# Antibody substitutions against the thioesterase THEM4

The target was acyl-coenzyme A thioesterase THEM4 from an Armatimonadota bacterium, possibly a single domain of it.

Target sequence: MRAEFTPSQLHVGYDGVVHGGIIAALIDDALANIWFVRGQEALTAKIEVRFREEVRPGERLLISAHPTGAKAGLMTGRAEVARADGSIVAEGSGFLTVKGLS

Starting antibody Fv, numbered sequentially along each chain: VH: EVQLVESGGGLVQPDGSLRLSCAVSGYSTDYFDVWNWIRQTPGKGLEWVASVFRSGSTLYNPSVKGRITISRDGSKNTFYLQMNSLRAEDTAVYYCAKLDILDMTIVLDVWGQGTLVTVSS VL: DIQLTQSPSSLSASVGDRVTITCRASKSVRFFGYEGLNWYQQKPGRAPKLLIYAASRLQSGVPSRFSGSGSGTDFTLTISSLQPEDFATYYCQQADDNSITFGQGTKVEIK

Computed backbone of the complex, before any changes:
Amino acid sequence: MRAEFTPSQLHVGYDGVVHGGIIAALIDDALANIWFVRGQEALTAKIEVRFREEVRPGERLLISAHPTGAKAGLMTGRAEVARADGSIVAEGSGFLTVKGLS
Amino acid sequence: EVQLVESGGGLVQPDGSLRLSCAVSGYSTDYFDVWNWIRQTPGKGLEWVASVFRSGSTLYNPSVKGRITISRDGSKNTFYLQMNSLRAEDTAVYYCAKLDILDMTIVLDVWGQGTLVTVSS
Amino acid sequence: DIQLTQSPSSLSASVGDRVTITCRASKSVRFFGYEGLNWYQQKPGRAPKLLIYAASRLQSGVPSRFSGSGSGTDFTLTISSLQPEDFATYYCQQADDNSITFGQGTKVEIK
């Protein structure tokens, strides 16, 4: 799974910085889409997000995610949010319940 | 307070069938938690048997696959273990347990008190 | 699947003793920067009770005399000063891709 997102002034939280909740939502969405592109519905059970750097509006963000396996039948994945220069602004890990789309 | 109560244990003959129930109170089985059966014998200790997810998906220990079915009835806030073709090695105390994720680790945070299943001729 | 081996299988100790129990995993249980190894206490006739999760984190309501340590494959549960209510069997536990696995247990008995 790969995607791009460029935040606007509408996504700013405090001090002209893109709200951490927006970055967390990008990670959650990316994790779920690992299975959606495989025709499977994924519901997040838990995520953990690590914020590394502040993001300003207008920065083009590259989002990627991949499966990392399973634990006790819960599917797992990892996601990253980076700038075009490769610097990591946030990363996340998650447990998801997955079933086929119906 | 979350409580899990097993029922349905007892004496059963080899190749027989038995259905265990786990009634859940103080917590909804419609949440995203995972529900489990764990069994215990003096010789083998604790052994995970099966899991059922809110979605209806299931997971089984290979040692019981094909003979045992786990299921959930959300309307009764209860989940079940249907055991068929029972063997002597299925003799155990059966616990139901709730799975949780603490610090990205898989735990069994709430357990019932157990129900004894005895398979004898 | 990952196998968990506890040592010793049993021990005898007196009230006030420092008790150490080990759990060895056949493969690393590290996951997302956490150690996926948990400890349970079981008293006779009762269900197991979670004591320690993520190798070293105390579950709510667990006395501070219990502690856990270790990483990767080698883990330790320590009781700093054994109390009468601590005589029980202790289990370690982890989860694989498609299973949940327990150690064989360590019984702590009165000397």

Every structure and every effect on binding described here was predicted by computer, and none was measured.

## Design 1: light-chain Y34K + A95Y

In the starting antibody, the first baseline, light-chain Tyr34 hydrogen-bonded to target Glu48, and Ala95 had a backbone hydrogen bond with target Lys71. Replacing both gave a large predicted loss. The complex could not be modelled reliably, so the cause remained uncertain, although tyrosine may have been too bulky for an alanine's place.

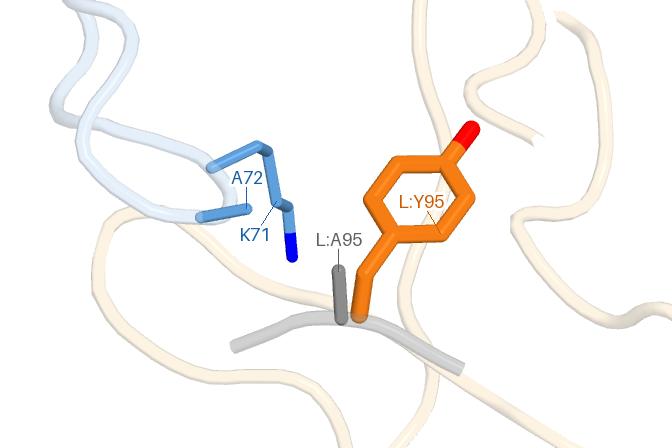
Light-chain A95Y overlaid on the baseline pose near target Lys71 and Ala72, with the old side chain gray, the new one orange and target residues blue. The close-ups each come from a single predicted structure, whose polar contacts are dashed; only those that persist from model to model count as bonds in the text.

## Design 2: heavy-chain L99F + light-chain D96M

Heavy-chain Leu99 grazed target Ala72 and Leu74, while light-chain Asp96 formed a backbone-to-backbone hydrogen bond with Ala72. The pair was predicted to destabilize the complex severely. No trustworthy structure emerged to show which substitution was responsible.

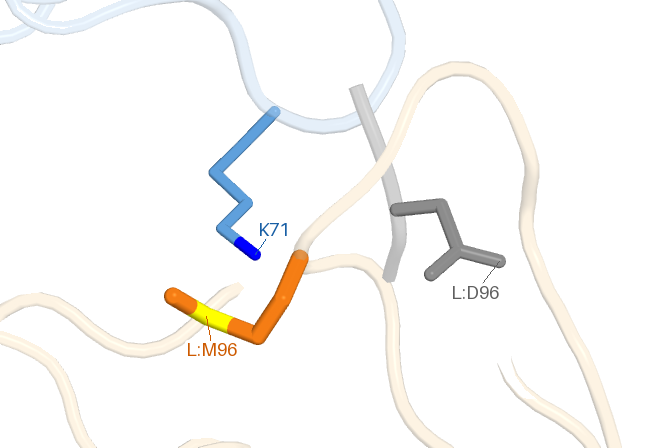
Light-chain D96M overlaid on the baseline pose near target Lys71.

## Design 3: light-chain F31K + D97W

Light-chain Phe31 rested against target Lys71, Thr76 and Phe95. Asp97 touched target Ala70, and its backbone hydrogen-bonded to those of Ala72 and Gly73. The predicted effect was strongly negative, and the binding mode became uncertain. A new lysine might have repelled Lys71, or tryptophan might have crowded the target's loop.

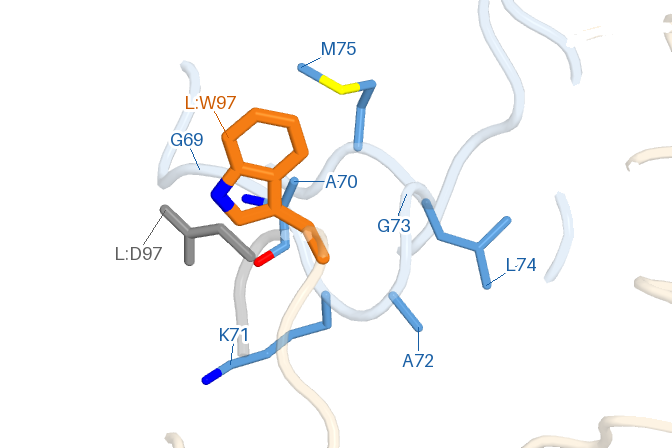
Light-chain D97W overlaid on the baseline pose beside target residues Gly69 to Met75.

## Design 4: light-chain F31I + D97N

These substitutions replaced the same light-chain residues, Phe31 beside target Lys71 and Asp97 along the Ala72–Gly73 loop. A large predicted loss followed, with no dependable model of the complex. Asparagine has nearly aspartate's shape, so the missing charge may have mattered, but so may the lost aromatic ring.

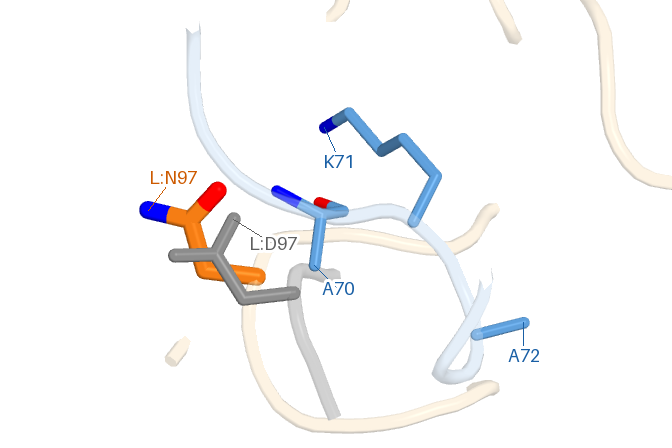
Light-chain D97N overlaid on the baseline pose near target Ala70, Lys71 and Ala72.

## Design 5: heavy-chain S57R + L59V

Heavy-chain Ser57 brushed target Val98 and Lys99, and Leu59 leaned on target Ala72. The predicted effect was sharply negative, leaving the antibody's placement unresolved. Arginine would bring positive charge near Lys99, and the shorter valine might fall short of Ala72, though neither explanation was isolated.

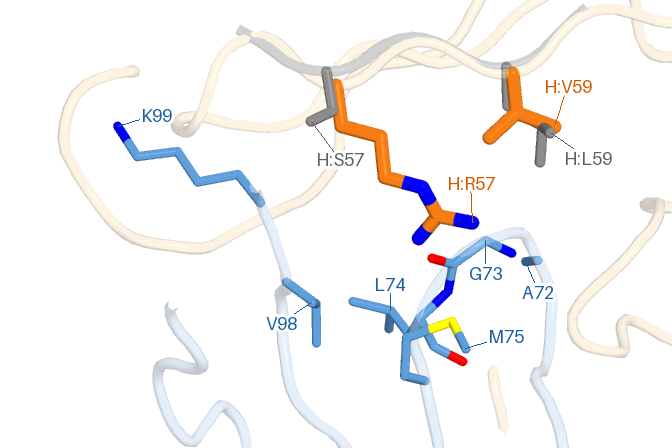
Heavy-chain S57R + L59V overlaid on the baseline pose near target Ala72 to Met75, Val98 and Lys99.

## Design 6: light-chain F31E

Glutamate alone replaced light-chain Phe31, whose ring contacted target Lys71, Thr76 and Phe95. This produced a predicted gain and became the baseline.

Glu31 retained only the Lys71 contact. Neighboring light-chain Phe32 took up contact with target Phe95, while Asp97 slipped away from target Ala70. No salt bridge appeared, but a negative charge near the lysine plausibly outweighed the lost ring.

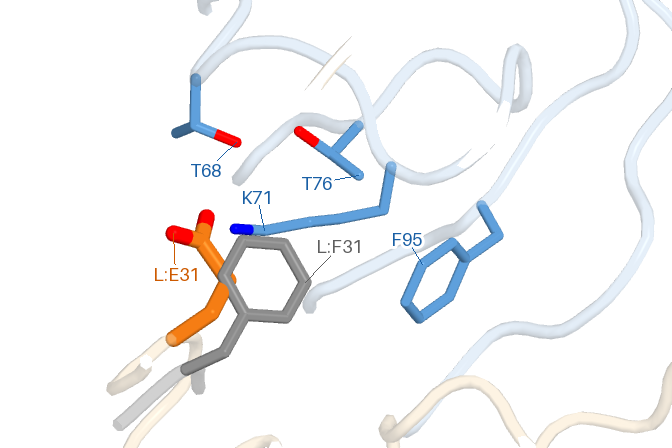
Light-chain F31E with target Thr68, Lys71, Thr76 and Phe95.

## Design 7: heavy-chain Y31S + light-chain V29D

Neither heavy-chain Tyr31 nor light-chain Val29 had any consistent contact with the target. Together, the substitutions were predicted to stabilize the complex, and both entered the baseline.

Asp29 formed a salt bridge with target Lys71, while Ser31 stayed out of contact. Light-chain Glu31 gained a hydrogen bond to target Thr68, light-chain Phe32 reached target Gly77, and heavy-chain Phe32 reached target Ala45. The charge pairing was the most evident explanation, although Y31S could have contributed indirectly.

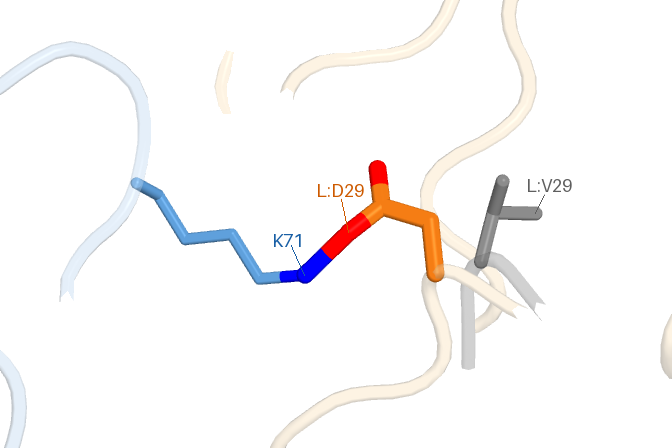
Light-chain V29D with target Lys71.

## Design 8: heavy-chain S55N + I101F

Heavy-chain Ser55 made no lasting contact. Ile101 lay against target Lys46, Leu74 and Phe95 and had a backbone hydrogen bond with Lys46. The predicted effect was positive, and both substitutions were carried forward.

Asn55 reached target Lys99. Phe101 lacked the hydrogen bond but kept the other contacts and added target Ala45. Light-chain Asp29 gained a backbone hydrogen bond with target Lys71, and light-chain Phe32 left target Gly77. The larger ring may have covered the hydrophobic patch more fully, but its contribution could not be separated from that of Asn55.

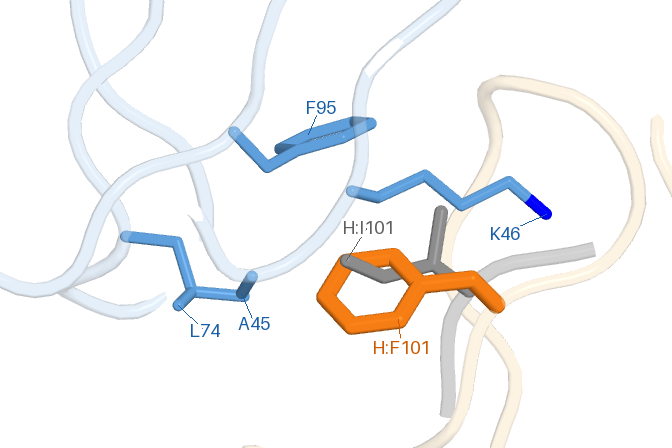
Heavy-chain I101F with target Ala45, Lys46, Leu74 and Phe95.

## Design 9: heavy-chain L99F + light-chain D29S

Heavy-chain Leu99 skimmed target Ala72 and Leu74, and light-chain Asp29 held target Lys71 through a salt bridge and a backbone hydrogen bond. The result was a predicted loss.

Ser29 preserved the hydrogen bond but, being neutral, could not form the salt bridge. Phe99 settled against Leu74, while heavy-chain Val34 lost that contact and Met104 lost target Gly94. Both the missing charge and displacement by the new ring were plausible costs.

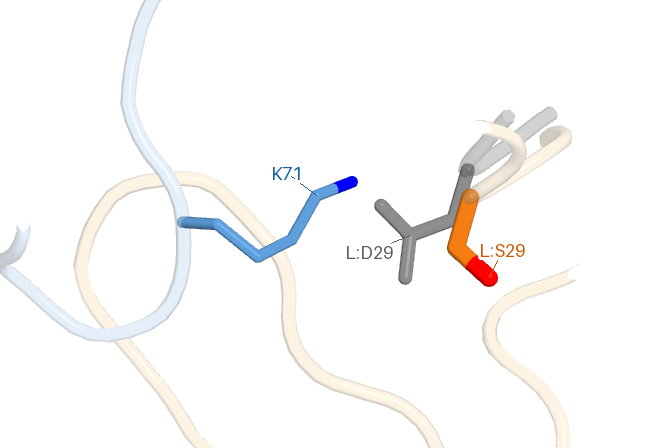
Light-chain D29S with target Lys71.

## Design 10: heavy-chain N55Y + light-chain D97E

Heavy-chain Asn55 touched target Lys99, and light-chain Asp97 lay against target Ala70 with its backbone bonded to Ala72 and Gly73. Predicted binding was essentially unchanged, so the baseline stood.

Tyr55 added contacts with target Leu43 and Thr97, and heavy-chain Phe32 also reached Thr97. Glu97 kept the aspartate's charge and contacts. An acid of either length therefore seemed acceptable, and the broader contact brought no net benefit.

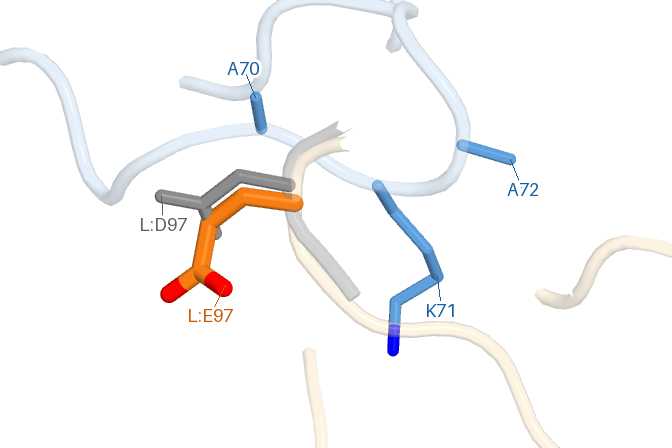
Light-chain D97E with target Ala70, Lys71 and Ala72.

## Design 11: heavy-chain D103S

Heavy-chain Asp103 had a backbone hydrogen bond with target Lys46. Serine here was predicted to destabilize the complex. The bond survived, so the contacts did not explain the loss. The acid may have attracted the lysine from a distance or helped shape its own loop.

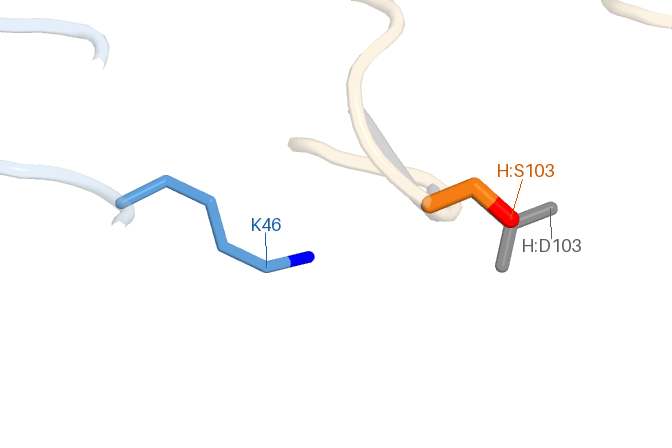
Heavy-chain D103S with target Lys46.

## Design 12: light-chain E31F

Light-chain Glu31, by now hydrogen-bonded to target Thr68 and touching Lys71 and Thr76, was changed back to phenylalanine. The predicted effect was negative.

The ring added target Ser93 and Phe95 but gave up the Thr68 bond, and light-chain Asp29 lost its backbone bond with Lys71. Light-chain Phe32 shifted from target Thr76 and Gly94 to Glu48 and Gly92. Together with design 6, this suggested that polar complementarity mattered more here than broad hydrophobic contact.

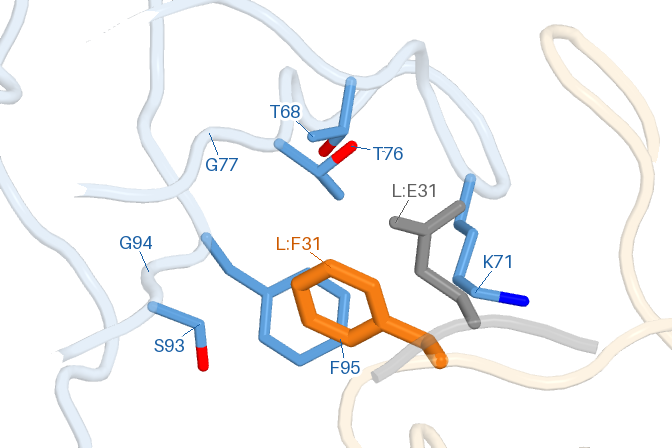
Light-chain E31F with target Thr68, Lys71, Thr76 and Phe95 among the surrounding residues.

## Design 13: light-chain D29W + D97N

Light-chain Asp29 formed the salt bridge with target Lys71, and Asp97 ran along target Ala70, Ala72 and Gly73. Replacing them caused a large predicted loss, and no credible complex was obtained. Removing both acids probably weakened attraction to the Lys71 region, and tryptophan's bulk may have added to the cost.

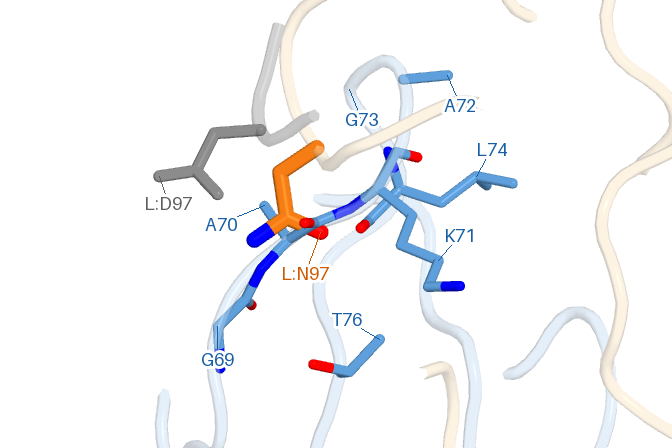
Light-chain D97N overlaid on the baseline pose near target Gly69 to Leu74 and Thr76.

## Design 14: heavy-chain S57A

Heavy-chain Ser57 made only glancing contact with target Val98 and Lys99. The predicted effect of alanine was neutral, and it was not kept. Ala57 still brushed Val98, while heavy-chain Asn55 gained target Thr97 and Met104 gained target Ile47. The serine hydroxyl appeared dispensable at this edge of the interface.

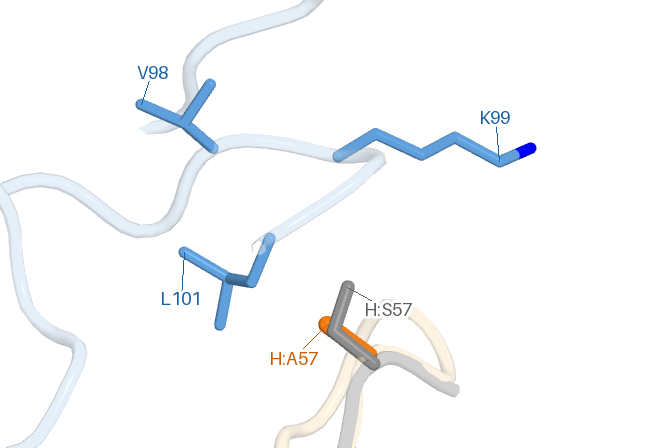
Heavy-chain S57A with target Val98, Lys99 and Leu101.

## Design 15: heavy-chain F32L + light-chain D96F

Heavy-chain Phe32 covered target Leu43 and Ala45, and light-chain Asp96 bonded backbone to backbone with target Ala72. This combination gave a predicted loss.

Leu32 kept both contacts, but Phe96 lost the bond and merely grazed target Ala70. Light-chain Ala95 moved against Ala72, Asp97 traded its contact with Ala70 for a backbone hydrogen bond to it, and heavy-chain Met104 lost target Gly94. The rearrangement pointed toward D96F, although the smaller leucine could also have contributed.

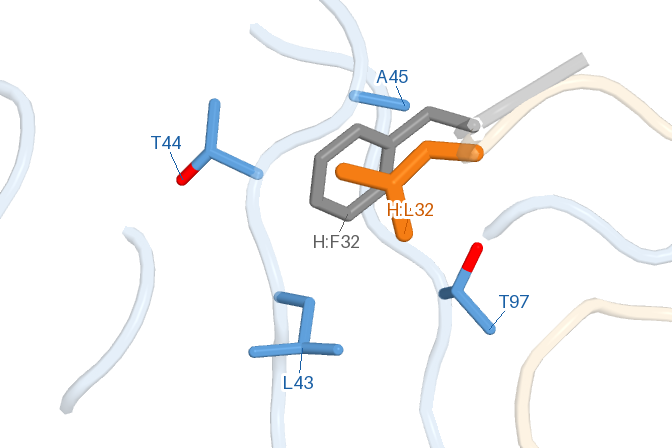
Heavy-chain F32L with target Leu43, Thr44, Ala45 and Thr97.

## Design 16: heavy-chain D103E + light-chain D96R

Heavy-chain Asp103 and light-chain Asp96 had backbone hydrogen bonds with target Lys46 and Ala72, respectively. The pair was predicted to destabilize the complex greatly, and its geometry could not be determined. Reversing a charge near target Lys71 was a plausible cause, but the longer acid at position 103 could not be ruled out.

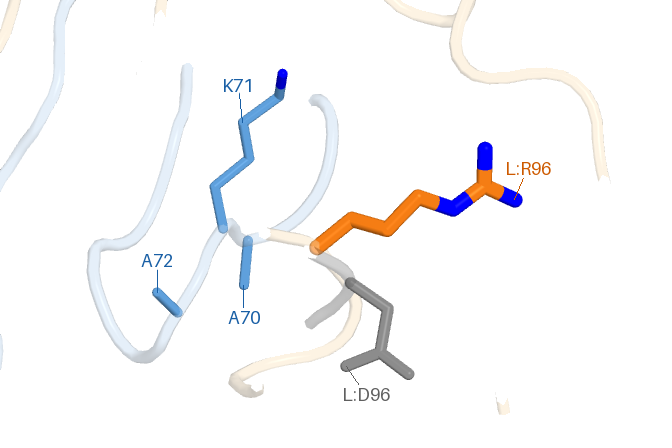
Light-chain D96R overlaid on the baseline pose near target Ala70, Lys71 and Ala72.

## Design 17: heavy-chain M104L + T105Y

Heavy-chain Met104 stretched across target Lys46, Glu48, Ser93, Gly94 and Phe95, while Thr105 only brushed Phe95. The predicted loss was large.

Leu104 reached only Glu48 and Phe95, and Tyr105 remained marginal. Light-chain Glu31 gained a hydrogen bond to target Thr76, but Asp29 lost its backbone bond with target Lys71, and light-chain Phe32 lost target Arg78 and Gly94. Branched leucine probably could not span the strands as flexible methionine had, though the tyrosine may also have disturbed the loop.

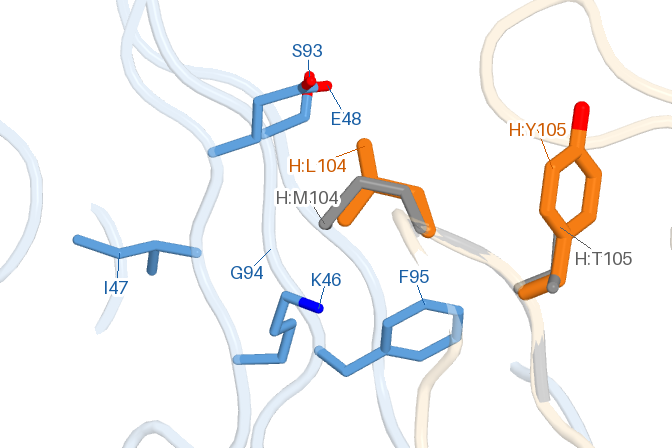
Heavy-chain M104L + T105Y with target Lys46 to Glu48 and Ser93 to Phe95.

## Design 18: light-chain N98T + S99V

Light-chain Asn98 lightly touched target Ala72 and Gly73, and Ser99 grazed Ala72. Predicted binding stayed about level, and the baseline was retained. Thr98 remained a faint contact and Val99 made no consistent one, suggesting that these peripheral positions contributed little.

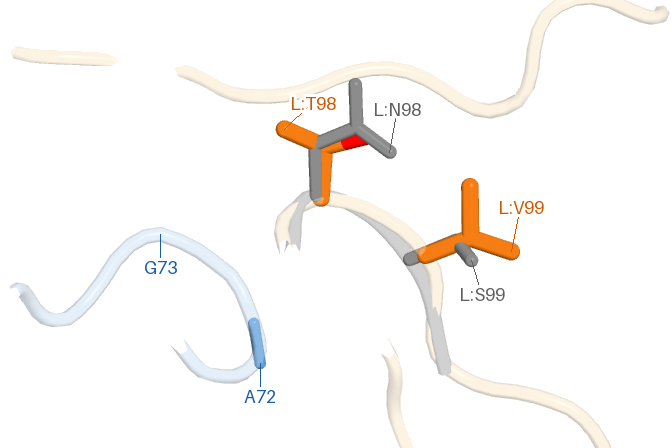
Light-chain N98T + S99V with target Ala72 and Gly73.

## The final antibody and what the target favors

Design 8 was the best overall, with a large predicted gain over the start and a confidently modelled interface. It carried heavy-chain Y31S + S55N + I101F and light-chain V29D + F31E.

Final sequence: VH: EVQLVESGGGLVQPDGSLRLSCAVSGYSTDSFDVWNWIRQTPGKGLEWVASVFRNGSTLYNPSVKGRITISRDGSKNTFYLQMNSLRAEDTAVYYCAKLDFLDMTIVLDVWGQGTLVTVSS VL: DIQLTQSPSSLSASVGDRVTITCRASKSDREFGYEGLNWYQQKPGRAPKLLIYAASRLQSGVPSRFSGSGSGTDFTLTISSLQPEDFATYYCQQADDNSITFGQGTKVEIK

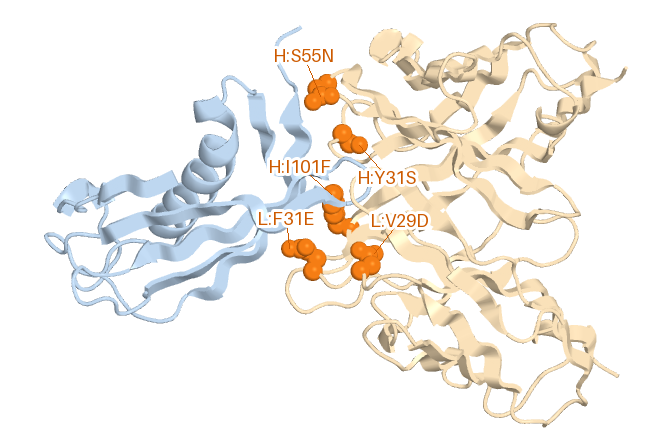
The final complex, with the target pale blue, the antibody pale orange and side chains that differ from the start shown as orange spheres.

The predictions favored negative charge around target Lys71, supplied by light-chain Asp29 in a salt bridge and Glu31, which also hydrogen-bonded to target Thr68. Along the target's Ala72–Gly73 loop, they favored keeping the backbone hydrogen bonds, with aspartate at light-chain 96 and either acid at 97, although those positions were only changed in pairs. Near target Lys46, heavy-chain 103 preferred aspartate to serine.

Across the target's strands, the favored side chains were hydrophobic. Heavy-chain Phe101 covered Ala45, Leu74 and Phe95, the long heavy-chain Met104 and light-chain Phe32 lay over Ser93 to Phe95, and heavy-chain Phe32 covered Leu43. Heavy-chain 55 and 57 and light-chain 98 and 99 tolerated some variation without predicted benefit.

The predictions argued against removing these acids, adding positive charge near the target's lysines, placing bulky residues at light-chain 95 to 97, or shortening heavy-chain Met104, with most of that evidence coming from paired substitutions. They also argued against trading a well-placed polar interaction for a ring that merely touched more of the target.